# Tuning a nanobody against ribosome-binding factor A

The target, ribosome-binding factor A from Zavarzinella: MSRRHSFRRSAPRTPPSDSSRFGPPKQPADRKTLQLCAQVKDALVWAHGSVTKDERLATCTVEAVEPLPGGNRLLVRIGVPPDVSATDVAAALAAAGPTLRLEVAQAITRRKAPELVYLPVPGR

The starting nanobody: EVQLVESGGGLVQAGGSLRLSCVASGITFKDFLLAWYRQPPGNERDWVATIYDETTLYADSVKGRFTVSRDNAKNTLYLQMNSLEPEDTATYYCWDPERNIWGQGTLVTVSS

Computed backbone of the complex, before any changes:
């Protein structure tokens, strides 16, 4: 019982990126890390529009959450609408960072949330 | 205090190549995420490429033409730009997302 994950689960095949027929370089294969990234993404989808006071963040999308090297850090790709400044979004995310990190920690029921590094990118 | 300084910009004809450098000072690179952004004249700053660990990510508009790399011993991020097009004309910035620190930029002009 302590290992509800002792039973092996099929990992998805490496999905193709929209720029490569064979998909991205190998990794991240750690199931626990992928689960964390998915949980953080779900929390951020809810929080960035609901909890922050900056209307520009509400128009952005959470595109992806991926692990970063150096432990307990996650990259968050934020889709920015074409009429919104990526620089302004970066500043807004820096200002909202502590609030967003707290909301993430509460949503994933962890005492210590991973550090979140935001990367504004063109939205889809 | 951390500072990022870009260099290597200039005027180049379409189809040409340039290599940009971004030198970090005030910190030693190790496992840091760095990114290239560009601001075309009169437009917003847009993402170009990011490198962390062994992973590189590229905007669709530059994939296959641009290559990001780094030299941790020199605290330097590189952007190799090949097959340049007039649409690549912009001020190019490097950015440290963790510290929210931008360089001052280097201008690339691609002429027809």
């Amino acid at each position: 019982m302590s290992r509800r994950h002792s039973f092996r689960r099929s990992a998805p095949r490496t999905p193709p990126s929209d720029s490569s027929r064979f998909g991205p370089p190998k990794q991240p294969a750690d199931r626990k890390t992928l689960q964390l990234c998915a949980q953080v993404k779900d929390a951020l989808v809810w929080a960035h529009g609901s909890v922050t006071k900056d209307e520009r963040l509400a128009t952005c999308t959470v595109e992806a959450v991926e692990p970063l090297p150096g432990g307990n850090r996650l990259l968050v790709r934020i889709g920015v609408p074409p009429d919104v400044s990526a620089t302004d979004v970066a500043a807004a995310l820096a200002a909202a960072g502590p609030t967003l990190r707290l909301e993430v920690a509460q949503a994933i029921t962890r005492r210590k949330a991973p550090e979140l590094v935001y990367l504004p990118v063109p939205g889809r | 205090e951390v500072q990022l300084v870009e260099s290597g910009g200039g005027l180049v004809q379409a189809g040409g190549s340039l290599r940009l450098s971004c030198v970090a000072s005030g910190i030693t690179f190790k496992d840091f995420l760095l990114a290239w952004y560009r601001q075309p004249p009169g437009n917003e700053r847009d993402w170009v490429a990011t490198i962390y660990d062994e992973t590189t990510l590229y905007a669709d508009s530059v994939k296959g033409r641009f290559t990001v790399s780094r030299d941790n011993a020199k605290n330097t991020l590189y952007l190799q730009m090949n097959s340049l097009e007039p649409e690549d004309t912009a001020t190019y910035y490097c950015w440290d997302p963790e510290r929210n620190i931008w360089g001052q930029g280097t201008l690339v002009t691609v002429s027809s």

The site centres on a hydrophobic patch formed by target Leu68, Leu75, Val117 and Leu119, with charged Glu66 and Arg73 and a helix bearing Ala90 nearby. The nanobody meets it with its framework and three binding loops, CDR1 to CDR3. Numbering is sequential along each chain, not an antibody scheme.

All structures and binding changes here are computed, not measured at the bench. Each mutant is built from and compared with the reference, the best design so far, and its swaps carry forward only where stated.

## p.Asn100Met

Binder Asn100, in CDR3, grazes target Ala90, Ala91 and Ala94. With methionine, predicted binding improves, and this mutant becomes the reference. Met100 rests against target Ala90, although binder Asp31 loses its backbone hydrogen bond to target Arg73. A nonpolar side chain probably suits this alanine-rich surface better than an amide.

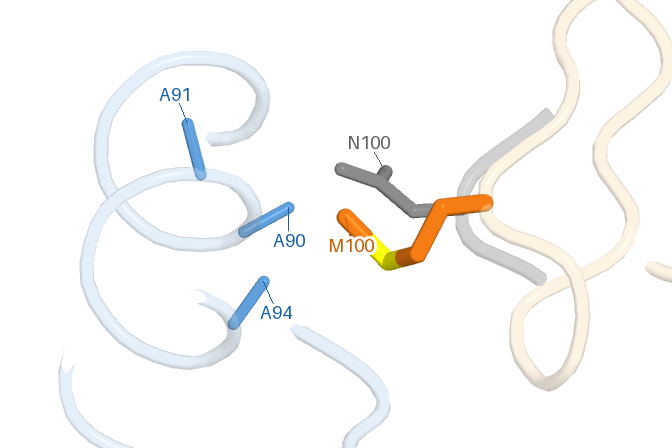
The p.Asn100Met swap, old side chain gray and new orange, with target Ala90, Ala91 and Ala94 in blue. These views use one predicted model apiece and draw its polar contacts as dashes; a bond that most other predictions lack is treated as absent in the text.

## p.Pro97Asp

Binder Pro97, in CDR3, brushes target Val117, Tyr118 and Leu119. With aspartate, binding is expected to fall sharply. No reliable pose emerges, perhaps because burying a charge against this hydrophobic strand is costly.

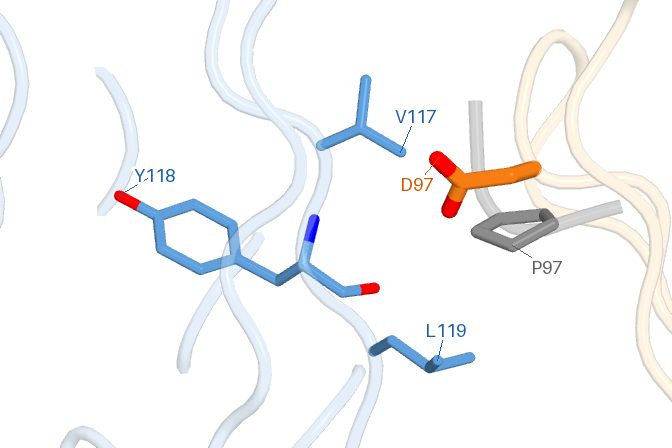
The p.Pro97Asp swap overlaid on the reference pose, with target Val117, Tyr118 and Leu119.

## p.Thr50Gln

Binder Thr50, in CDR2, sits against target Leu119. Glutamine greatly weakens the modelled association. It trades that contact for a hydrogen bond to target Arg77, while binder Tyr52 leaves target Leu75. The lost packing seems to outweigh the new bond.

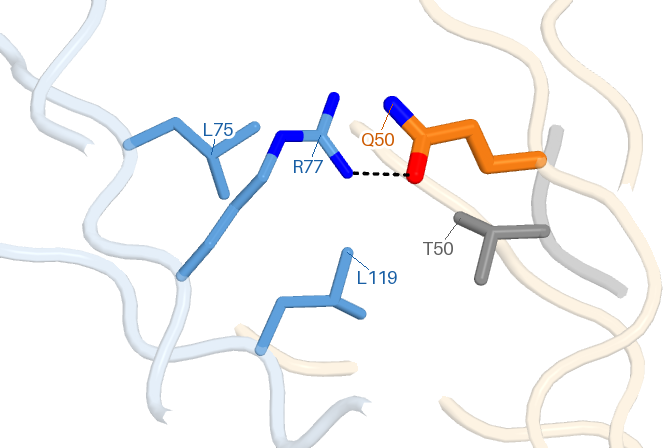
The p.Thr50Gln swap, with target Leu75, Arg77 and Leu119.

## p.Met100Val

Binder Met100 leans on target Ala90. Valine is roughly neutral for predicted binding. It only skims target Ala94, suggesting that nonpolar character matters more here than reach.

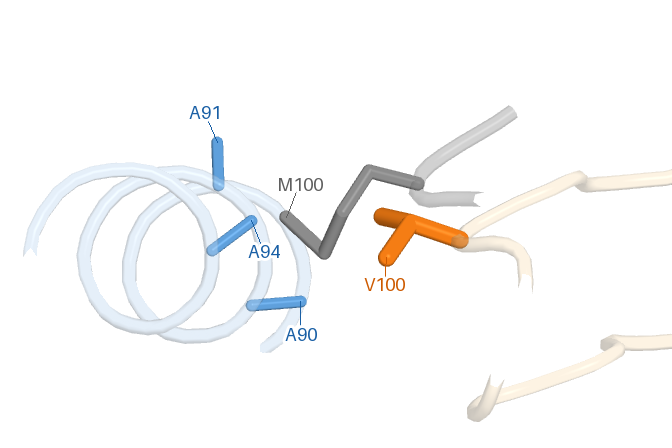
The p.Met100Val swap, with target Ala90, Ala91 and Ala94.

## p.Asp53Asn

Binder Asp53, in CDR2, lies against target Pro69. The asparagine mutant is predicted to bind less tightly than the reference. The charge goes but the packing stays, so the contacts do not explain the drop.

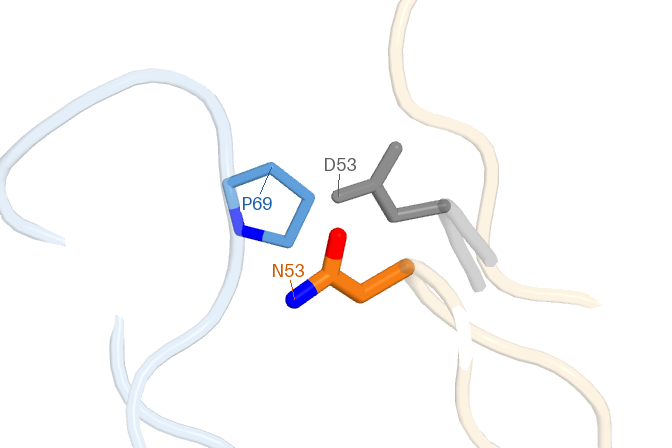
The p.Asp53Asn swap, with target Pro69.

## p.Asp31Glu, p.Leu33Pro, p.Asp53Glu and p.Leu57Tyr

In CDR1, binder Asp31 grazes target Pro69, Gly70 and Arg73, and binder Leu33 meets target Leu68 and Leu75. In CDR2, Asp53 touches target Pro69 and Leu57 brushes target Arg77. With these swaps, the complex is expected to be far less stable. Its pose is uncertain. Proline may distort the backbone, but no single swap can be blamed.

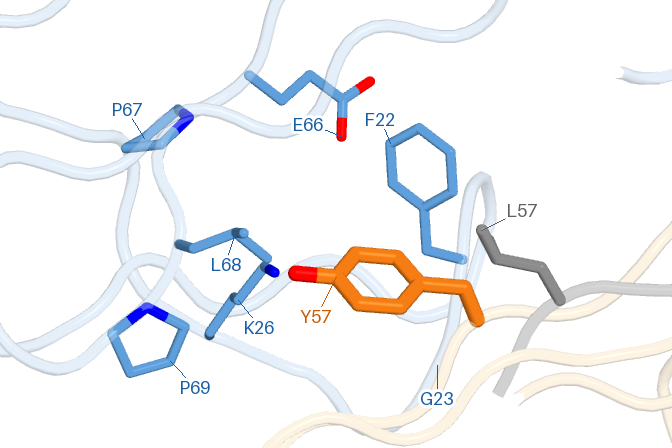
The p.Leu57Tyr swap, with target residues including Phe22, Lys26 and Glu66.

## p.Tyr52Pro

Binder Tyr52, in CDR2, hydrogen-bonds to target Glu66 and covers target Leu68 and Leu75. With proline, computed binding deteriorates badly. Pro52 makes no lasting contact, the pose shifts, and binder Thr50 loses target Leu119. Removing both ring and hydroxyl probably removes an anchor.

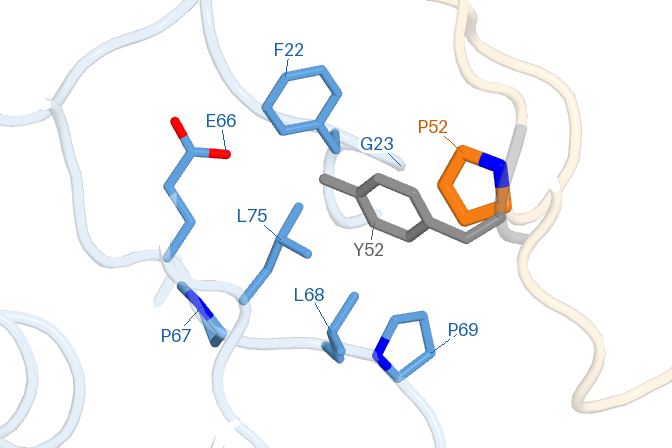
The p.Tyr52Pro swap, with target residues including Glu66, Leu68 and Leu75.

## p.Asp31Trp, p.Asp53Tyr, p.Trp95Ile and p.Glu98Asp

Binder Asp31 and Asp53 border target Pro69. In CDR3, Trp95 contacts target Ala90, Leu119 and Pro120, while Glu98 forms a salt bridge with target Arg73 and touches target Val117. Binding is expected to drop steeply with these swaps. No dependable pose results, so contacts cannot reveal the cause.

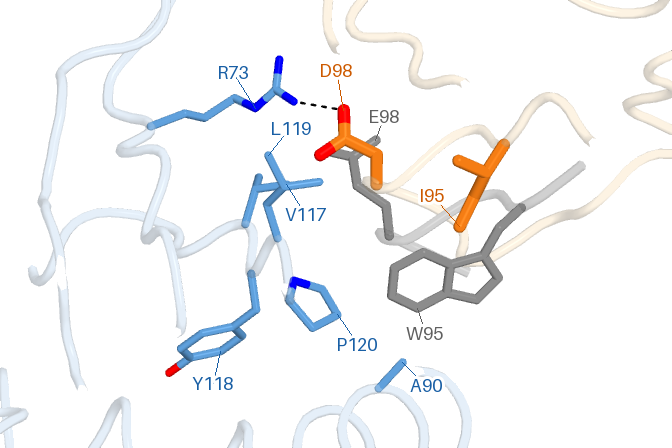
The p.Glu98Asp and p.Trp95Ile swaps, with target residues including Arg73, Ala90 and Leu119.

## p.Glu98Phe

Binder Glu98 pairs with target Arg73 and rests on target Val117. Phenylalanine weakens the predicted association. Its ring touches both residues but cannot form the salt bridge, the likely cost. Elsewhere, binder Tyr37 and Arg45 gain contacts with target Pro120 and Thr87 respectively, while binder Met100 leaves target Ala90.

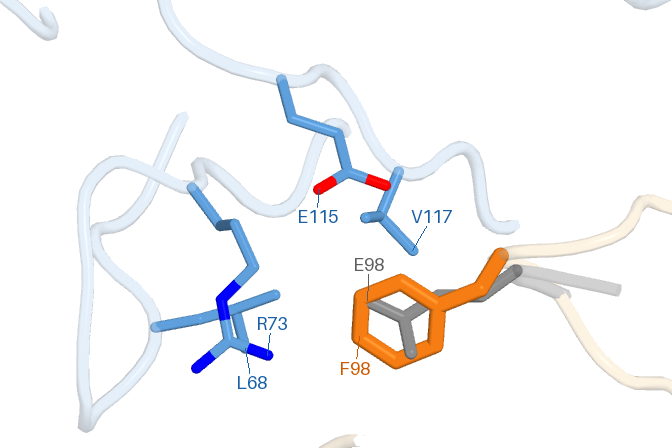
The p.Glu98Phe swap, with target Leu68, Arg73, Glu115 and Val117.

## p.Tyr52Leu

Binder Tyr52 engages target Glu66, Leu68 and Leu75. Leucine severely hurts predicted binding. It reaches target Leu68 and Pro69 but loses Glu66 and Leu75. Binder Asp53 also leaves target Pro69, and framework contacts rearrange. Hydrophobicity alone appears insufficient here.

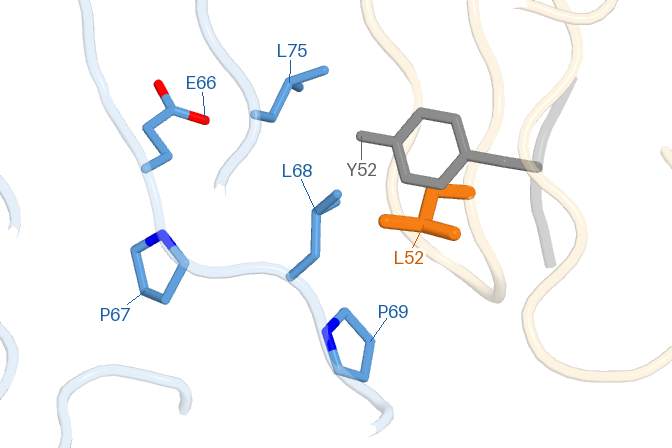
The p.Tyr52Leu swap, with target residues including Glu66, Leu68, Pro69 and Leu75.

## p.Leu33Lys, p.Ala35Ser, p.Tyr52Leu and p.Pro97Val

Binder Leu33 and Tyr52 share target Leu68 and Leu75, while binder Ala35 and Pro97 skim target Leu119. This mutant is predicted to bind far less tightly. It has no trustworthy pose. The p.Tyr52Leu swap was already damaging alone, and lysine beside the target leucines may add a penalty.

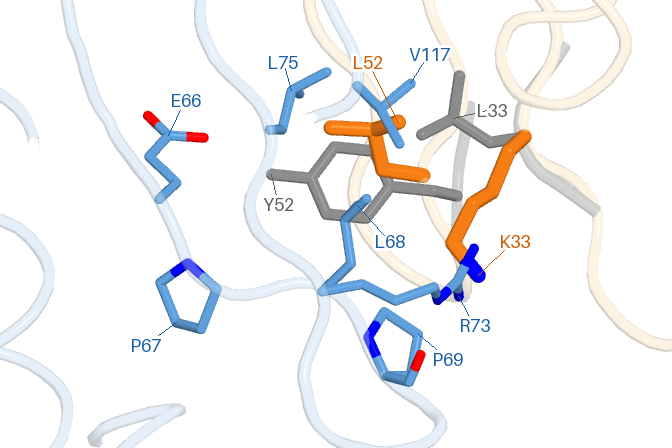
The p.Tyr52Leu and p.Leu33Lys swaps overlaid on the reference pose, with target residues including Glu66, Leu68 and Leu75.

## p.Thr50Asn

Binder Thr50 contacts target Leu119. With asparagine, the modelled complex is about as stable as before. Like glutamine, it hydrogen-bonds to target Arg77, but this shorter amide keeps the Leu119 contact, which may explain why it is tolerated.

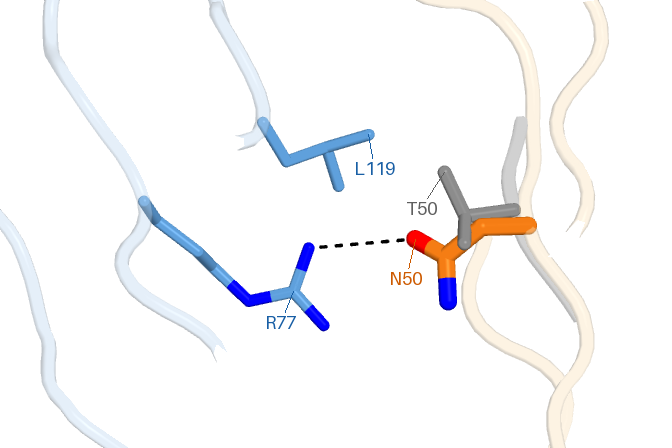
The p.Thr50Asn swap, with target Arg77 and Leu119.

## p.Trp95Tyr

Binder Trp95 presses against target Ala90, Leu119 and Pro120. With tyrosine, predicted binding improves, and this mutant becomes the reference. Tyr95 only grazes target Ala90 and Pro120, and binder Met100 leaves target Ala90, but binder Pro97 settles onto target Leu119. The smaller ring may let CDR3 sit better, though the contacts offer no clear explanation.

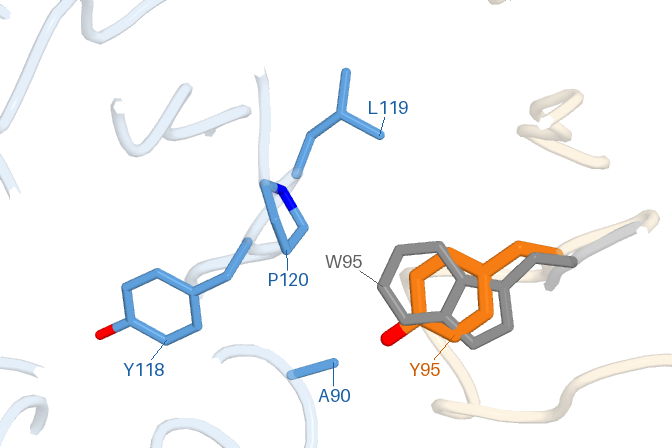
The p.Trp95Tyr swap, with target Ala90, Tyr118, Leu119 and Pro120.

## p.Pro97Ala

Binder Pro97 now rests on target Val117 and Leu119. With alanine, binding is expected to hold roughly steady. Ala97 merely brushes target Val117 and Tyr118, but binder Met100 gains target Ala90 and Leu93, possibly compensating.

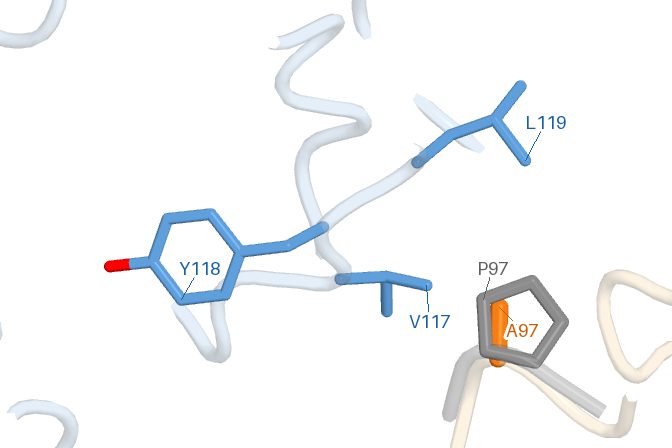
The p.Pro97Ala swap, with target Val117, Tyr118 and Leu119.

## p.Leu33Tyr, p.Glu54Trp, p.Thr55Asp and p.Tyr95Val

Binder Leu33 and Glu54 touch target Leu68 and Lys26 respectively. Binder Thr55 has no steady partner, and binder Tyr95 skims target Ala90 and Pro120. Together, the swaps greatly weaken the computed association. The pose is unresolved. The new aromatic rings might crowd the interface, but no swap is tested alone.

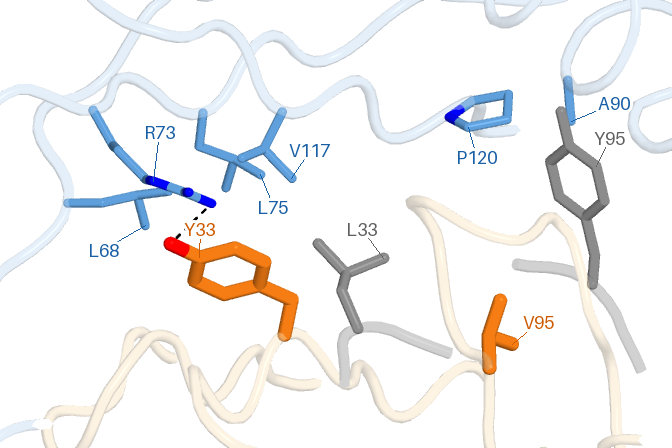
The p.Leu33Tyr and p.Tyr95Val swaps, with target residues including Leu68, Ala90 and Pro120.

## p.Leu33Val, p.Asp53Gly, p.Pro97Ala and p.Glu98Asp

Binder Leu33 and Asp53 meet target Leu68 and Pro69 respectively. Binder Pro97 covers target Val117 and Leu119, and binder Glu98 pairs with target Arg73 but lies near the like-charged target Glu115. The combination helps predicted binding and becomes the reference.

Binder Val33 spans target Leu68, Leu75 and Val117, while binder Gly53 and Ala97 make only glancing contact. Binder Asp98 keeps the salt bridge without the close approach to target Glu115, and binder Asp31 also pairs with target Arg73. Better packing and less repulsion are plausible reasons, but the credit belongs to the set, since p.Pro97Ala alone was about neutral and the others are untested singly.

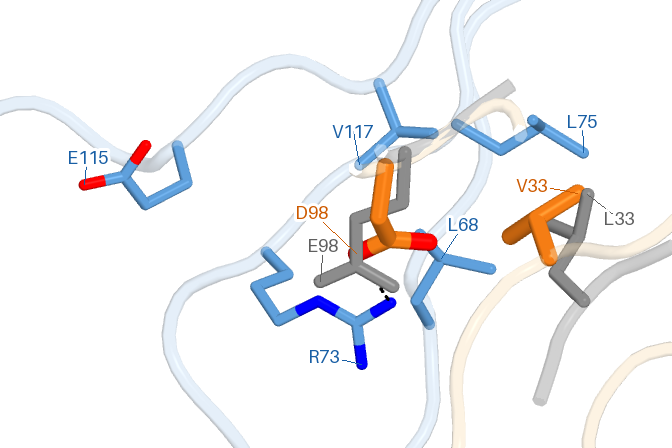
The p.Leu33Val and p.Glu98Asp swaps, with target Leu68, Arg73, Leu75, Glu115 and Val117.

## p.Thr55Ser

Binder Thr55, in CDR2, makes no lasting target contact. The serine mutant is predicted to bind about as tightly as the reference. Serine finds no partner either, which probably explains the indifference, although binder Glu44 and Arg45 lose contacts with target Asp83 and Ala86.

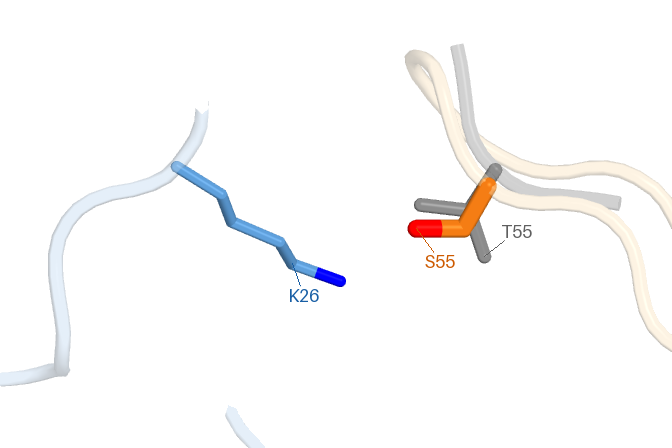
The p.Thr55Ser swap, with target Lys26.

## p.Asp31Tyr, p.Thr50Tyr, p.Tyr52Val and p.Ala97Met

Binder Asp31 pairs with target Arg73, and binder Thr50 touches target Leu119. Binder Tyr52 engages target Glu66, Leu68, Pro69 and Leu75, while binder Ala97 grazes target Val117 and Tyr118. With these swaps, the complex is expected to be much less stable. The pose shifts, and although binder Tyr50 and Met97 reach target Leu119, the Asp31 salt bridge and Tyr52 hydrogen bond vanish. The added bulk apparently cannot replace them.

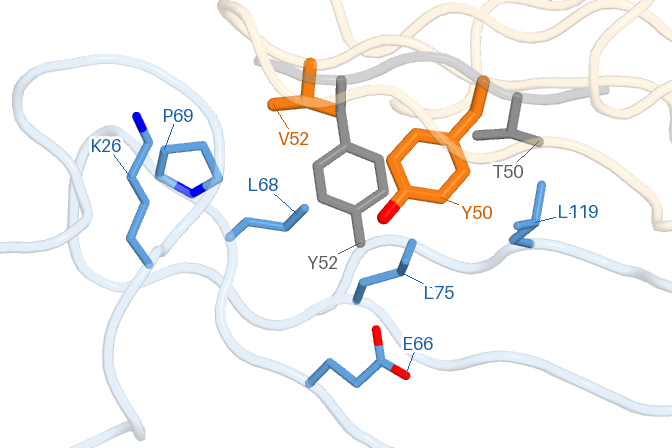
The p.Tyr52Val and p.Thr50Tyr swaps, with target residues including Glu66, Leu68, Leu75 and Leu119.

## What the predictions favor

The best design carries p.Leu33Val, p.Asp53Gly, p.Trp95Tyr, p.Pro97Ala, p.Glu98Asp and p.Asn100Met. It is predicted to bind far better than the starting nanobody, through a confidently modelled interface.

Its sequence: EVQLVESGGGLVQAGGSLRLSCVASGITFKDFVLAWYRQPPGNERDWVATIYGETTLYADSVKGRFTVSRDNAKNTLYLQMNSLEPEDTATYYCYDADRMIWGQGTLVTVSS

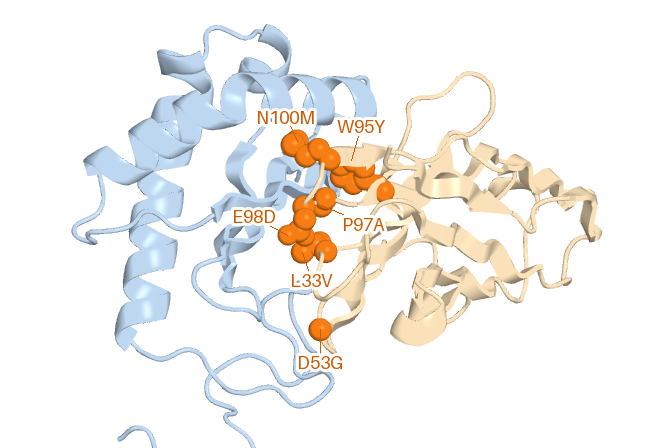
The final complex, target pale blue and binder pale orange, with side chains that differ from the start as orange spheres.

The predictions favor compact packing on the target's hydrophobic strands, with polar partners around it. On the binder, that means tyrosine at 52 to reach target Glu66 and the leucines, an aliphatic residue at 33, and threonine or asparagine at 50 against target Leu119. Acidic residues at 31 and 98 suit target Arg73, and methionine or valine at 100 suits the helix. Tyrosine is preferred to tryptophan at 95, and proline or alanine fits at 97. Binder framework residues Tyr37, Glu44, Arg45, Trp47 and Trp102 complete the interface, though none is varied here.

The predictions argue against aspartate at binder position 97, glutamine at 50, asparagine at 53, losing the acid at 98, and giving up Tyr52.